Biochemist: The target is a DNA-binding transcriptional regulator of the ArsR family, from Pseudomonadota.

Target sequence: MTQLQVRRTEAANACIEVLDTAFFNALCEPVRVQLVRALVLQGEADIQTIAAGFKQDRSVISRHLQVLEKAGIVFSTKTGRHQIFQLNGPEIVERMEAMLRLMRTLVPICCPGR

Starting minibinder: MSEEMKKFAEKMQKMLKYFDEAEKNGIDPLVAWVGFLEMMLKEAKDDEEAKKFMKNFPDFLEELAKKLAQ

Predicted structure:
């Protein structure tokens, strides 16, 4: 395998990692970014605590949390009778850092000399 | 290269400067990312182009990666 073919394979693999559309779609809505911020600040919380800081009804907040959970951005565990939500921080950072690495590779192609 | 790709590349440079500065100041990567997303989405209510940028971001990265592979 030539050096050029190795670079092409690595670029394609990086694109596949960045192109997780469920991850990006989950973060395109303002209320979902605000939910992520709330969990960064609180560490973990049940639905009642999370929803108290929002205008939307608890059922709407629960639906947004389910979208985030399906995308791998949050997870939940049961503690007694409550469901406790937390950020999947390592997953978020890994995906964002992969995007930054790709951007650092691509920007010189579009803007040589800088 | 289209005009849209040049504008996207300029936005990518601004994003890289933001994250370089956050790293220089020792800001937790997760906090830096959330702050960045909040900034972009705050502007999106007043700028439909910013919303389109967020939705089209994966497709643009794929196109640039294809050019790198050539």
């Amino acid at each position: 395998m030539t050096q050029l073919q190795v670079r092409r394979t690595e670029a394609a693999n990086a694109c596949i990692e960045v192109l997780d559309t469920a991850f990006f779609n989950a973060l395109c809505e303002p209320v979902r970014v605000q939910l992520v911020r709330a969990l960064v600040l609180q560490g973990e919380a049940d639905i009642q605590t999370i929803a108290a800081g929002f205008k939307q009804d608890r059922s709407v907040i629960s639906r947004h949390l389910q979208v985030l959970e399906k995308a791998g951005i949050v997870f939940s565990t049961k503690t007694g009778r409550h469901q406790i939500f937390q950020l999947n921080g390592p997953e978020i950072v890994e995906r964002m850092e992969a995007m930054l690495r790709l951007m650092r590779t691509l920007v010189p192609i579009c803007c040589p000399g800088r | 290269m289209s005009e849209e790709m040049k504008k996207f590349a300029e936005k990518m440079q601004k994003m890289l400067k933001y994250f370089d500065e956050a790293e220089k100041n020792g800001i937790d990567p997760l906090v830096a990312w959330v702050g960045f997303l909040e900034m972009m989405l705050k502007e999106a209510k007043d700028d439909e182009e910013a919303k389109k940028f967020m939705k089209n971001f994966p497709d643009f990265l794929e196109e640039l990666a294809k050019k790198l592979a050539q």

Structural biologist: Every structure and binding effect we discuss is a computational prediction, not a measurement.

Biochemist: Is a binder mutant with Leu30 to Ala and Ala69 to Arg expected to keep, gain or lose binding?

Structural biologist: Likely to lose it. Leu30, in the binder's second helix, rests against the target's Val40 and Ile92, while Ala69, in the third, grazes target Arg8. The mutant cannot be placed reliably. Lost hydrophobic contact or repulsion between arginines could be responsible. The starting design remains the parent sequence.

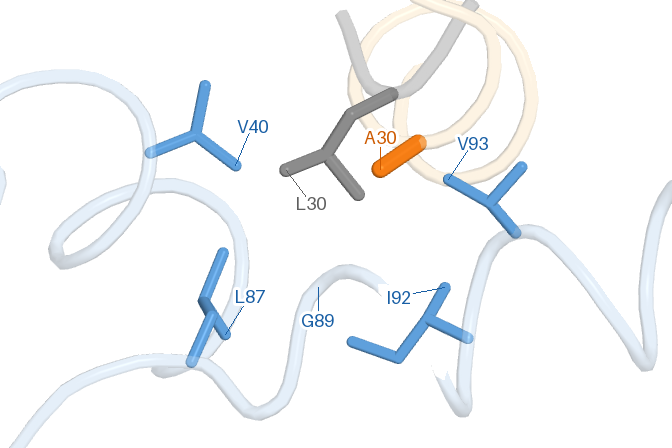
Leu30 to Ala near target Val40 and Ile92, with the old side chain gray, the new one orange and target residues blue. Each close-up shows one of several predicted models, with close polar atoms joined by dashes; the text counts only contacts that most of the models share.

Biochemist: Do Leu68 to Ala and Ala69 to Leu leave the target bound more firmly than the parent sequence does?

Structural biologist: Yes, more firmly, by prediction. Ala68 keeps the target's Ile109 but gives up Leu106, which the binder's Leu61 and Ala65 now reach. Leu69 lies against target Arg8 and Ala11. Shifting the bulk along may seat this helix better, though neither substitution can be credited alone. Both are carried forward.

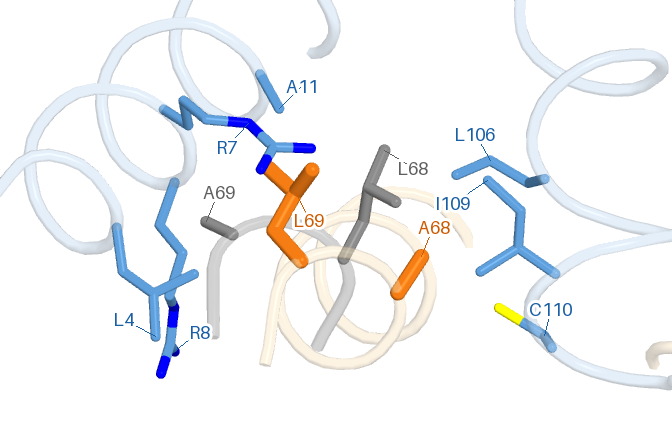
Leu68 to Ala and Ala69 to Leu, with target Arg8, Ala11, Leu106 and Ile109.

Biochemist: Say we put Gln13 to Lys into the binder. Gain, loss, or no real change?

Structural biologist: No real change is predicted. Either side chain leans from the first helix onto the target's Val107, and the added charge finds no partner. We keep glutamine.

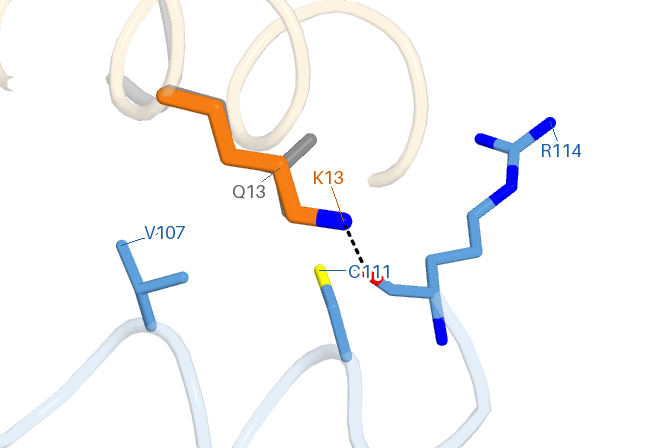
Gln13 to Lys beside target Val107, Cys111 and Arg114.

Biochemist: What is expected of Trp33 to Leu, in the binder's second helix?

Structural biologist: It is likely to gain binding. Tryptophan spans the target's Met96, Met99 and Leu100. Leucine touches only Met96, but the binder's Leu16 now reaches target Leu100, and its Ala68 backbone hydrogen-bonds to target Arg8. Perhaps tryptophan is too bulky for the surrounding helices to settle. This mutant becomes the parent sequence.

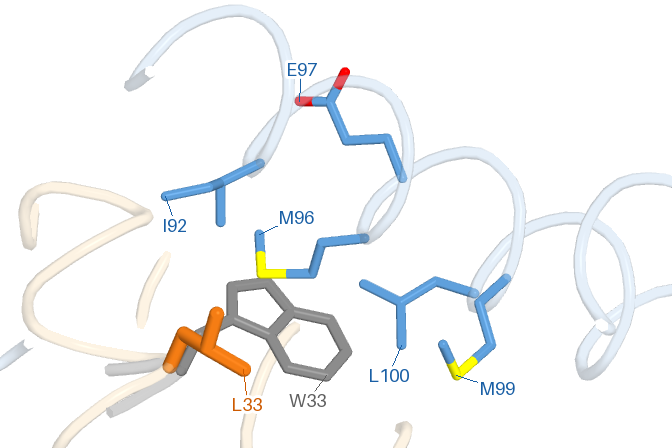
Trp33 to Leu among target Met96, Met99 and Leu100.

Biochemist: Is the target held more firmly with Leu33 to Phe, Leu41 to His and Pro58 to His?

Structural biologist: No, less firmly, the prediction says. Phe33 adds the target's Phe23, Leu27 and Ile92 to Met96. His41 keeps target Pro30 and Val33 and hydrogen-bonds to the Leu27 backbone. Position 58, however, leaves target Phe24 for Leu19. That may be the cost, but this mutant alone cannot show it. The parent sequence stays.

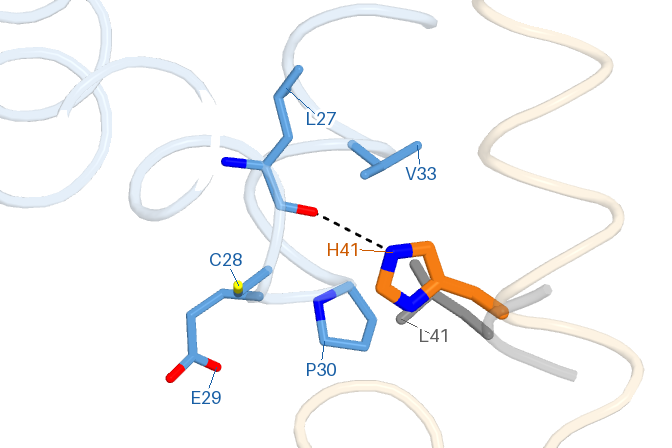
Leu41 to His beside target Leu27, Pro30 and Val33.

Biochemist: Suppose the binder has Ala9 to Lys, Leu16 to Ile and Val34 to Tyr. Gain, loss, or neither?

Structural biologist: A large predicted loss, so we drop them. In the parent sequence, Ala9 meets the target's Cys111, Leu16 nestles among Leu100, Met103 and Arg104, and Val34 meets Arg37. No dependable complex emerges for the mutant. Larger or differently branched side chains may not fit, but I cannot single one out.

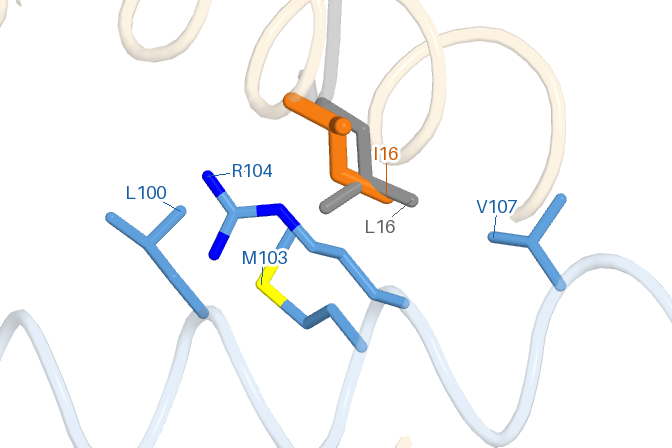
Leu16 to Ile with target Leu100, Met103, Arg104 and Val107.

Biochemist: Should Ala68 to Glu with Leu69 to Glu keep, gain or lose binding?

Structural biologist: Likely to lose it. Glu68 forms a salt bridge with the target's Arg8 and still touches Ile109. But Glu69 hardly reaches target Arg8 and Ala12, where leucine sits snugly, and the binder's Gln70 backbone loses its hydrogen bond to that arginine. An ion pair apparently cannot repay those losses. Neither substitution is kept.

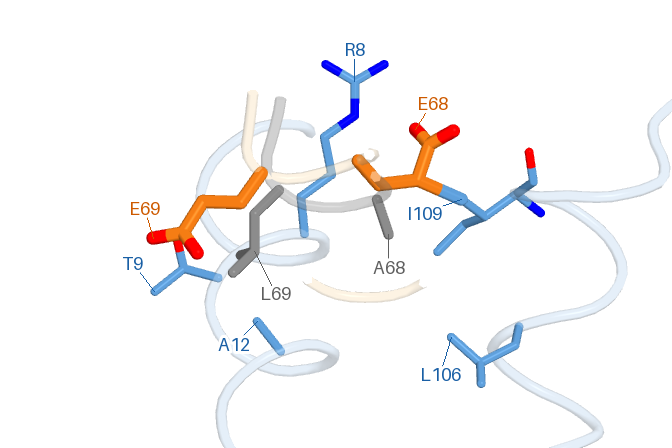
Ala68 to Glu and Leu69 to Glu near target Arg8, Ala12 and Ile109.

Biochemist: Does Glu38 to Leu, in the binder's second helix, tighten its hold?

Structural biologist: No, the predicted hold is weaker. Leucine lies against the target's Val33 and Arg37 but cannot replace glutamate's salt bridge to that arginine. Charge pairing seems worth more than nonpolar contact here, so Glu38 stays.

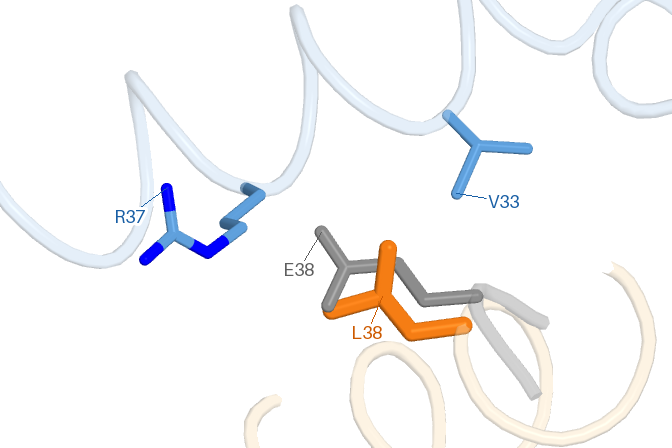
Glu38 to Leu facing target Val33 and Arg37.

Biochemist: Say we engineer in Phe57 to Leu, Glu62 to Tyr and Leu64 to Met. Which way does binding go?

Structural biologist: No real change is expected. Leu57 keeps the target's Phe24 and Met99 but loses Met103, Tyr62 abandons target Leu19, and Met64 adds target Leu106 to Cys110. These shifts along the third helix may cancel out. The parent sequence stands.

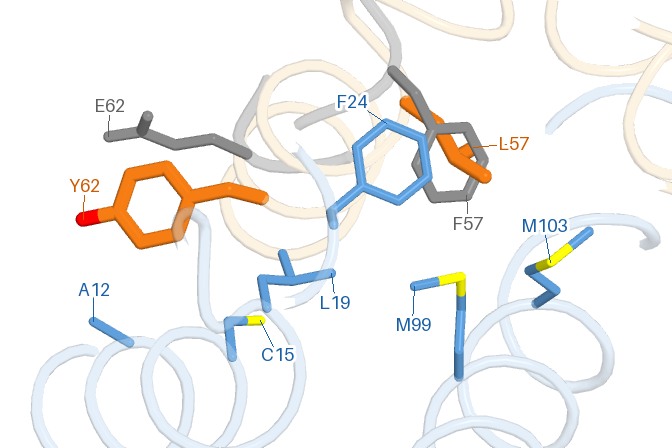
Phe57 to Leu and Glu62 to Tyr, with target Leu19, Phe24, Met99 and Met103.

Biochemist: And is Glu62 to Ile, alone, expected to keep, gain or lose binding?

Structural biologist: Likely to keep it. Glutamate rests on the target's Leu19, whereas isoleucine only brushes it. The acid has no salt bridge to lose, which may explain the tolerance. We stay with the parent sequence.

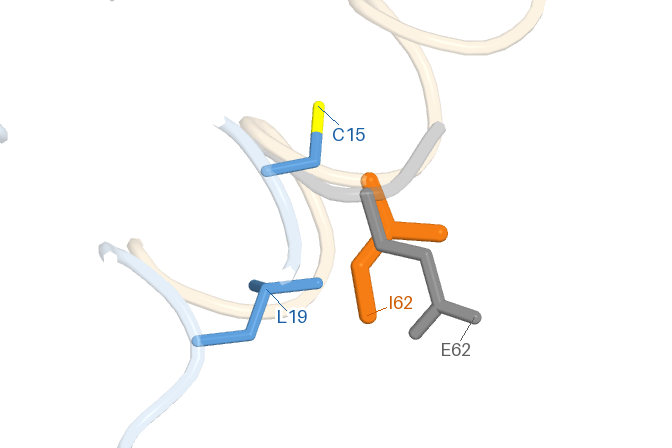
Glu62 to Ile near target Cys15 and Leu19.

Biochemist: Would Ala9 to Trp, Asp20 to Trp and Leu64 to Val grip the target more firmly?

Structural biologist: No, less firmly, as modelled. Trp9 spreads from the target's Cys111 onto Val107 and Cys110, and Val64 retains Cys110. But Trp20 finds no lasting partner, and aspartate's salt bridge to target Arg104 disappears. I suspect that loss, although it is not isolated. None is kept.

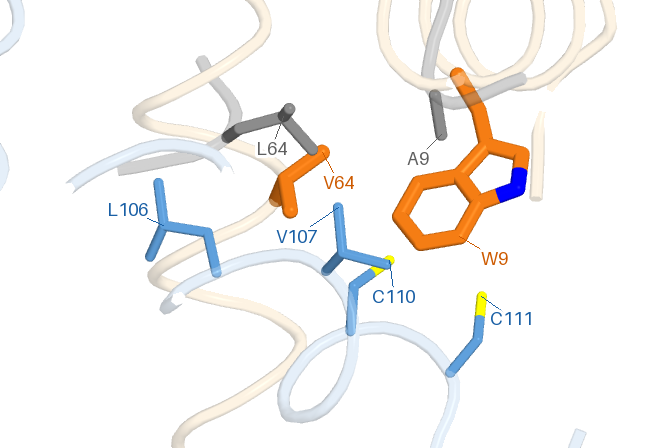
Ala9 to Trp and Leu64 to Val beside target Val107, Cys110 and Cys111.

Biochemist: Take just Leu33 to Phe and Leu41 to His. Gain, loss, or no real change?

Structural biologist: No real change in predicted binding. Phe33 again reaches the target's Phe23, Leu27 and Ile92 besides Met96, while His41 keeps Pro30 but loses Val33. The earlier, weaker mutant differs only by Pro58 to His, which implicates that substitution. The parent sequence remains.

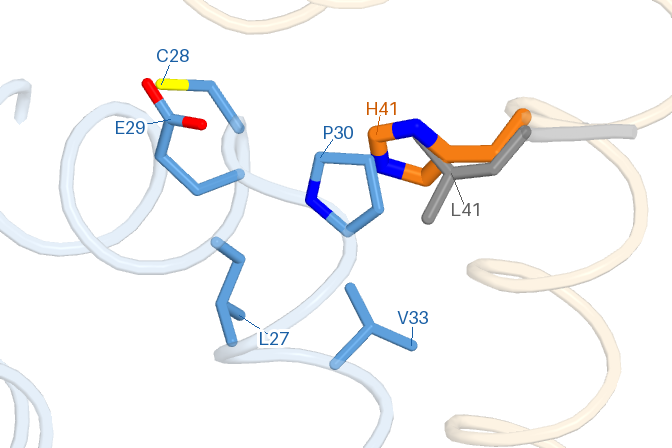
Leu41 to His with target Leu27, Pro30 and Val33.

Biochemist: What is the expectation for Phe19 to Arg, Glu62 to Arg and Ala68 to Asp?

Structural biologist: Likely to lose binding. The binder's Arg19 keeps target Leu100 and pairs with Glu97, but loses phenylalanine's contact with Met96. Arg62 moves from target Leu19 to Ile16. Asp68 keeps target Ile109 without the backbone hydrogen bond to Arg8. Charges probably suit these largely nonpolar surfaces poorly, and we discard all three.

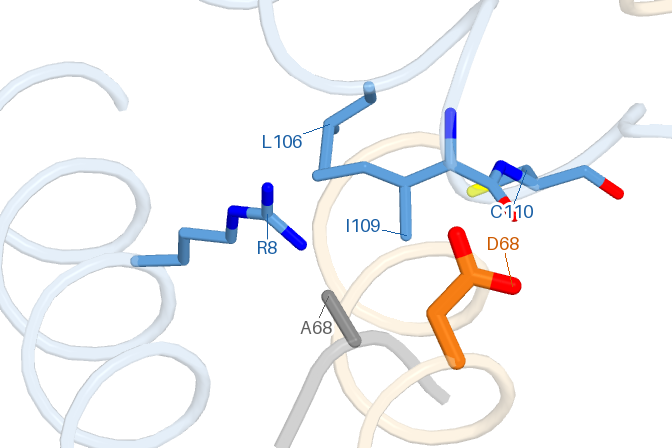
Ala68 to Asp near target Arg8, Leu106 and Ile109.

Biochemist: On the current parent sequence, does Gln13 to Lys hold the target more firmly?

Structural biologist: No, about as firmly, according to the prediction. Lysine touches the target's Cys111 as well as Val107, but again forms no ion pair. Either long polar side chain seems to serve, and glutamine stays.

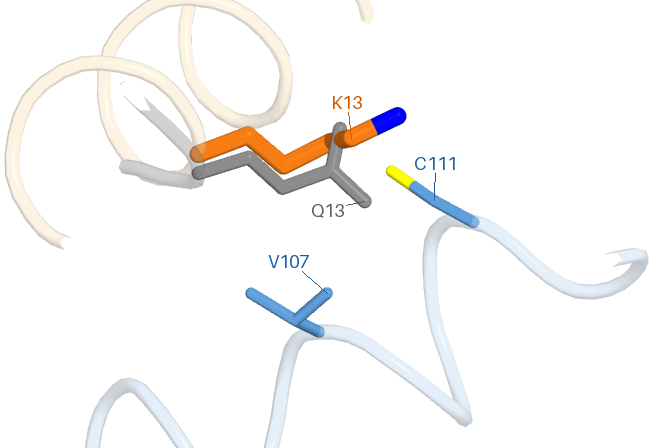
Gln13 to Lys against target Val107 and Cys111.

Biochemist: Say we combine Glu62 to Ile, Leu64 to Phe and Ala68 to Val. Gain, loss, or neither?

Structural biologist: A predicted gain. Ile62 adds the target's Ile16 to Leu19, Phe64 adds Leu106 to Cys110, and Val68 covers Leu106, Ile109 and Cys110, though its backbone bond to Arg8 goes. The binder's Asp59 also hydrogen-bonds to target Thr21. Ile62 alone makes little difference, so the benefit probably involves fuller hydrophobic coverage from 64 or 68. All three enter the parent sequence.

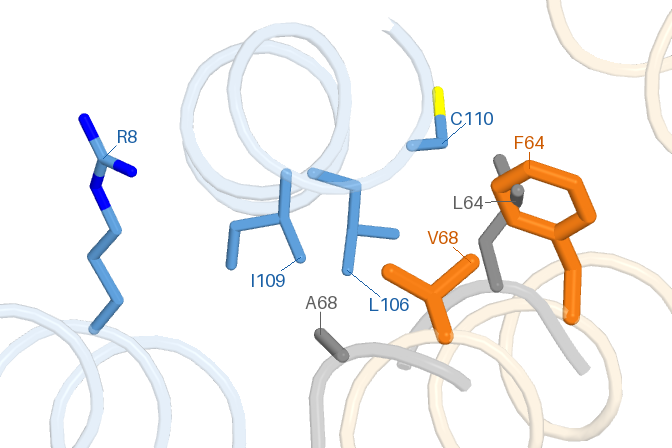
Ala68 to Val and Leu64 to Phe against target Leu106, Ile109 and Cys110.

Biochemist: Is Pro58 to His, by itself, expected to keep, gain or lose binding?

Structural biologist: Likely to lose a great deal. Proline fits against the target's Thr21, Phe24 and Met99. Histidine keeps Phe24 but shifts to Leu19 and Cys28, hydrogen-bonding to the Leu19 backbone, while the binder's Phe57 loses target Met99. The larger polar ring seems to push the third helix out of place. Proline stays.

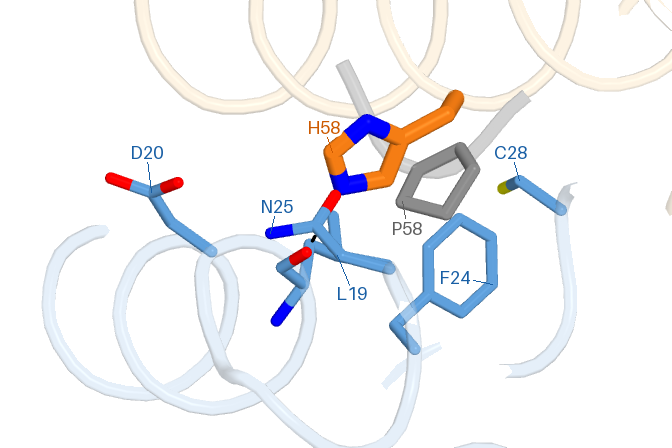
Pro58 to His near target Leu19, Phe24 and Cys28, with the old binder laid onto the new pose.

Biochemist: Do Ala9 to Val, Pro29 to Asn and Leu69 to Tyr give a firmer complex?

Structural biologist: No, a far weaker one is predicted. Val9 and Asn29 firm up glancing contacts with the target's Cys110 and Met96, respectively. Tyr69 keeps target Leu106 and trades Thr9 for Arg8, Ala12 and Ile109. The binder's Asp59 loses its hydrogen bond and its Met12 leaves target Leu106, but the contacts hardly explain so large a drop. The parent sequence stays.

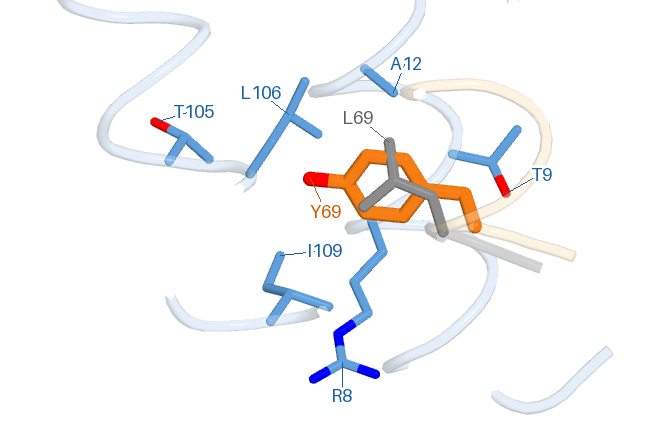
Leu69 to Tyr among target Arg8, Ala12, Leu106 and Ile109.

Biochemist: Suppose we make Leu37 to Lys, Leu41 to Val and Phe57 to Ala. Gain, loss, or no real change?

Structural biologist: A large predicted loss. Leu37 normally covers the target's Leu27 and Val33, Leu41 lies along Cys28 to Pro30 and Val33, and Phe57 meets Met99 and Met103. The mutant has no trustworthy placement. Burying a charge while shrinking two hydrophobic side chains plausibly undermines the interface, though their shares are unknown. We keep none.

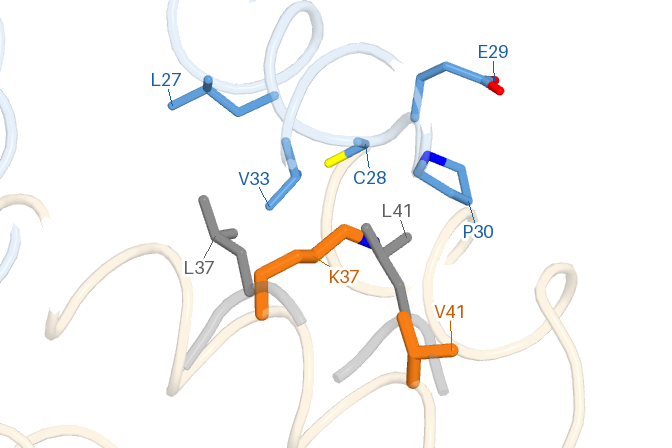
Leu41 to Val and Leu37 to Lys near target Leu27, Pro30 and Val33, with the mutant laid onto the earlier design's pose.

Biochemist: Should Leu41 to His, Asp59 to Glu and Phe60 to Met keep, gain or lose binding?

Structural biologist: Likely to keep it. His41 loses the target's Val33 but stays along Cys28 to Pro30 and hydrogen-bonds to the Leu27 backbone. Glu59 moves its hydrogen bond from target Thr21 to Asn25, and neither residue at 60 engages the target steadily. These look like even trades, and the parent sequence stands.

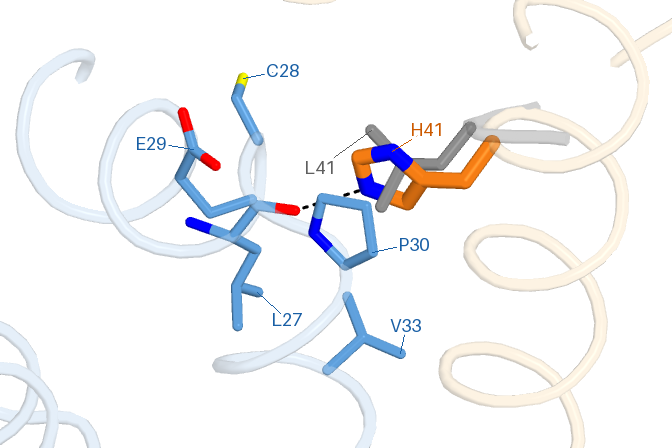
Leu41 to His alongside target Leu27, Cys28, Glu29 and Pro30.

Biochemist: Which design comes out best overall?

Structural biologist: The one carrying Leu33, Ile62, Phe64, Val68 and Leu69. Its modelled interface is confident, and it is predicted to bind far better than the starting design.

Final sequence: MSEEMKKFAEKMQKMLKYFDEAEKNGIDPLVALVGFLEMMLKEAKDDEEAKKFMKNFPDFLIEFAKKVLQ

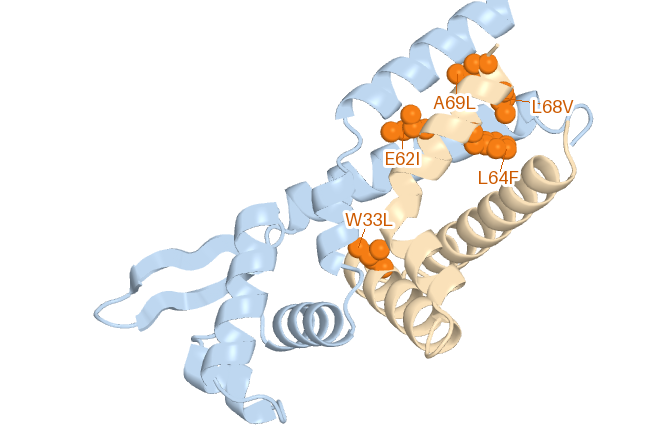
The whole final complex, with the target pale blue, the binder pale orange and side chains that differ from the start as orange spheres.

Biochemist: So what does this target want from a binder?

Structural biologist: The predictions favor a broad hydrophobic face. The binder's Met12, Leu16, Phe19, Phe57 and Leu61 cover the target's helix from Met99 to Leu106. Its Leu30 meets target Ile92, and its Leu37 and Leu41 cover the region from target Leu27 to Val33. Near target Leu106, Ile109 and Cys110, the favored combination has Phe64, Val68 and Leu69, with Ile62 further back against target Leu19.

Size matters too: leucine is preferred to tryptophan at binder position 33, and proline to histidine at 58. The predictions also favor an acid at 38 for target Arg37 and, less certainly, at 20 for target Arg104. Binder positions 13 and 41 appear to tolerate lysine and histidine, respectively.

They argue against charges at 19, 37, 68 and 69 and against trimming 30 or 57 to alanine, although those warnings come from combined substitutions. An extra contact or salt bridge is not enough to raise predicted binding if the surrounding fit suffers.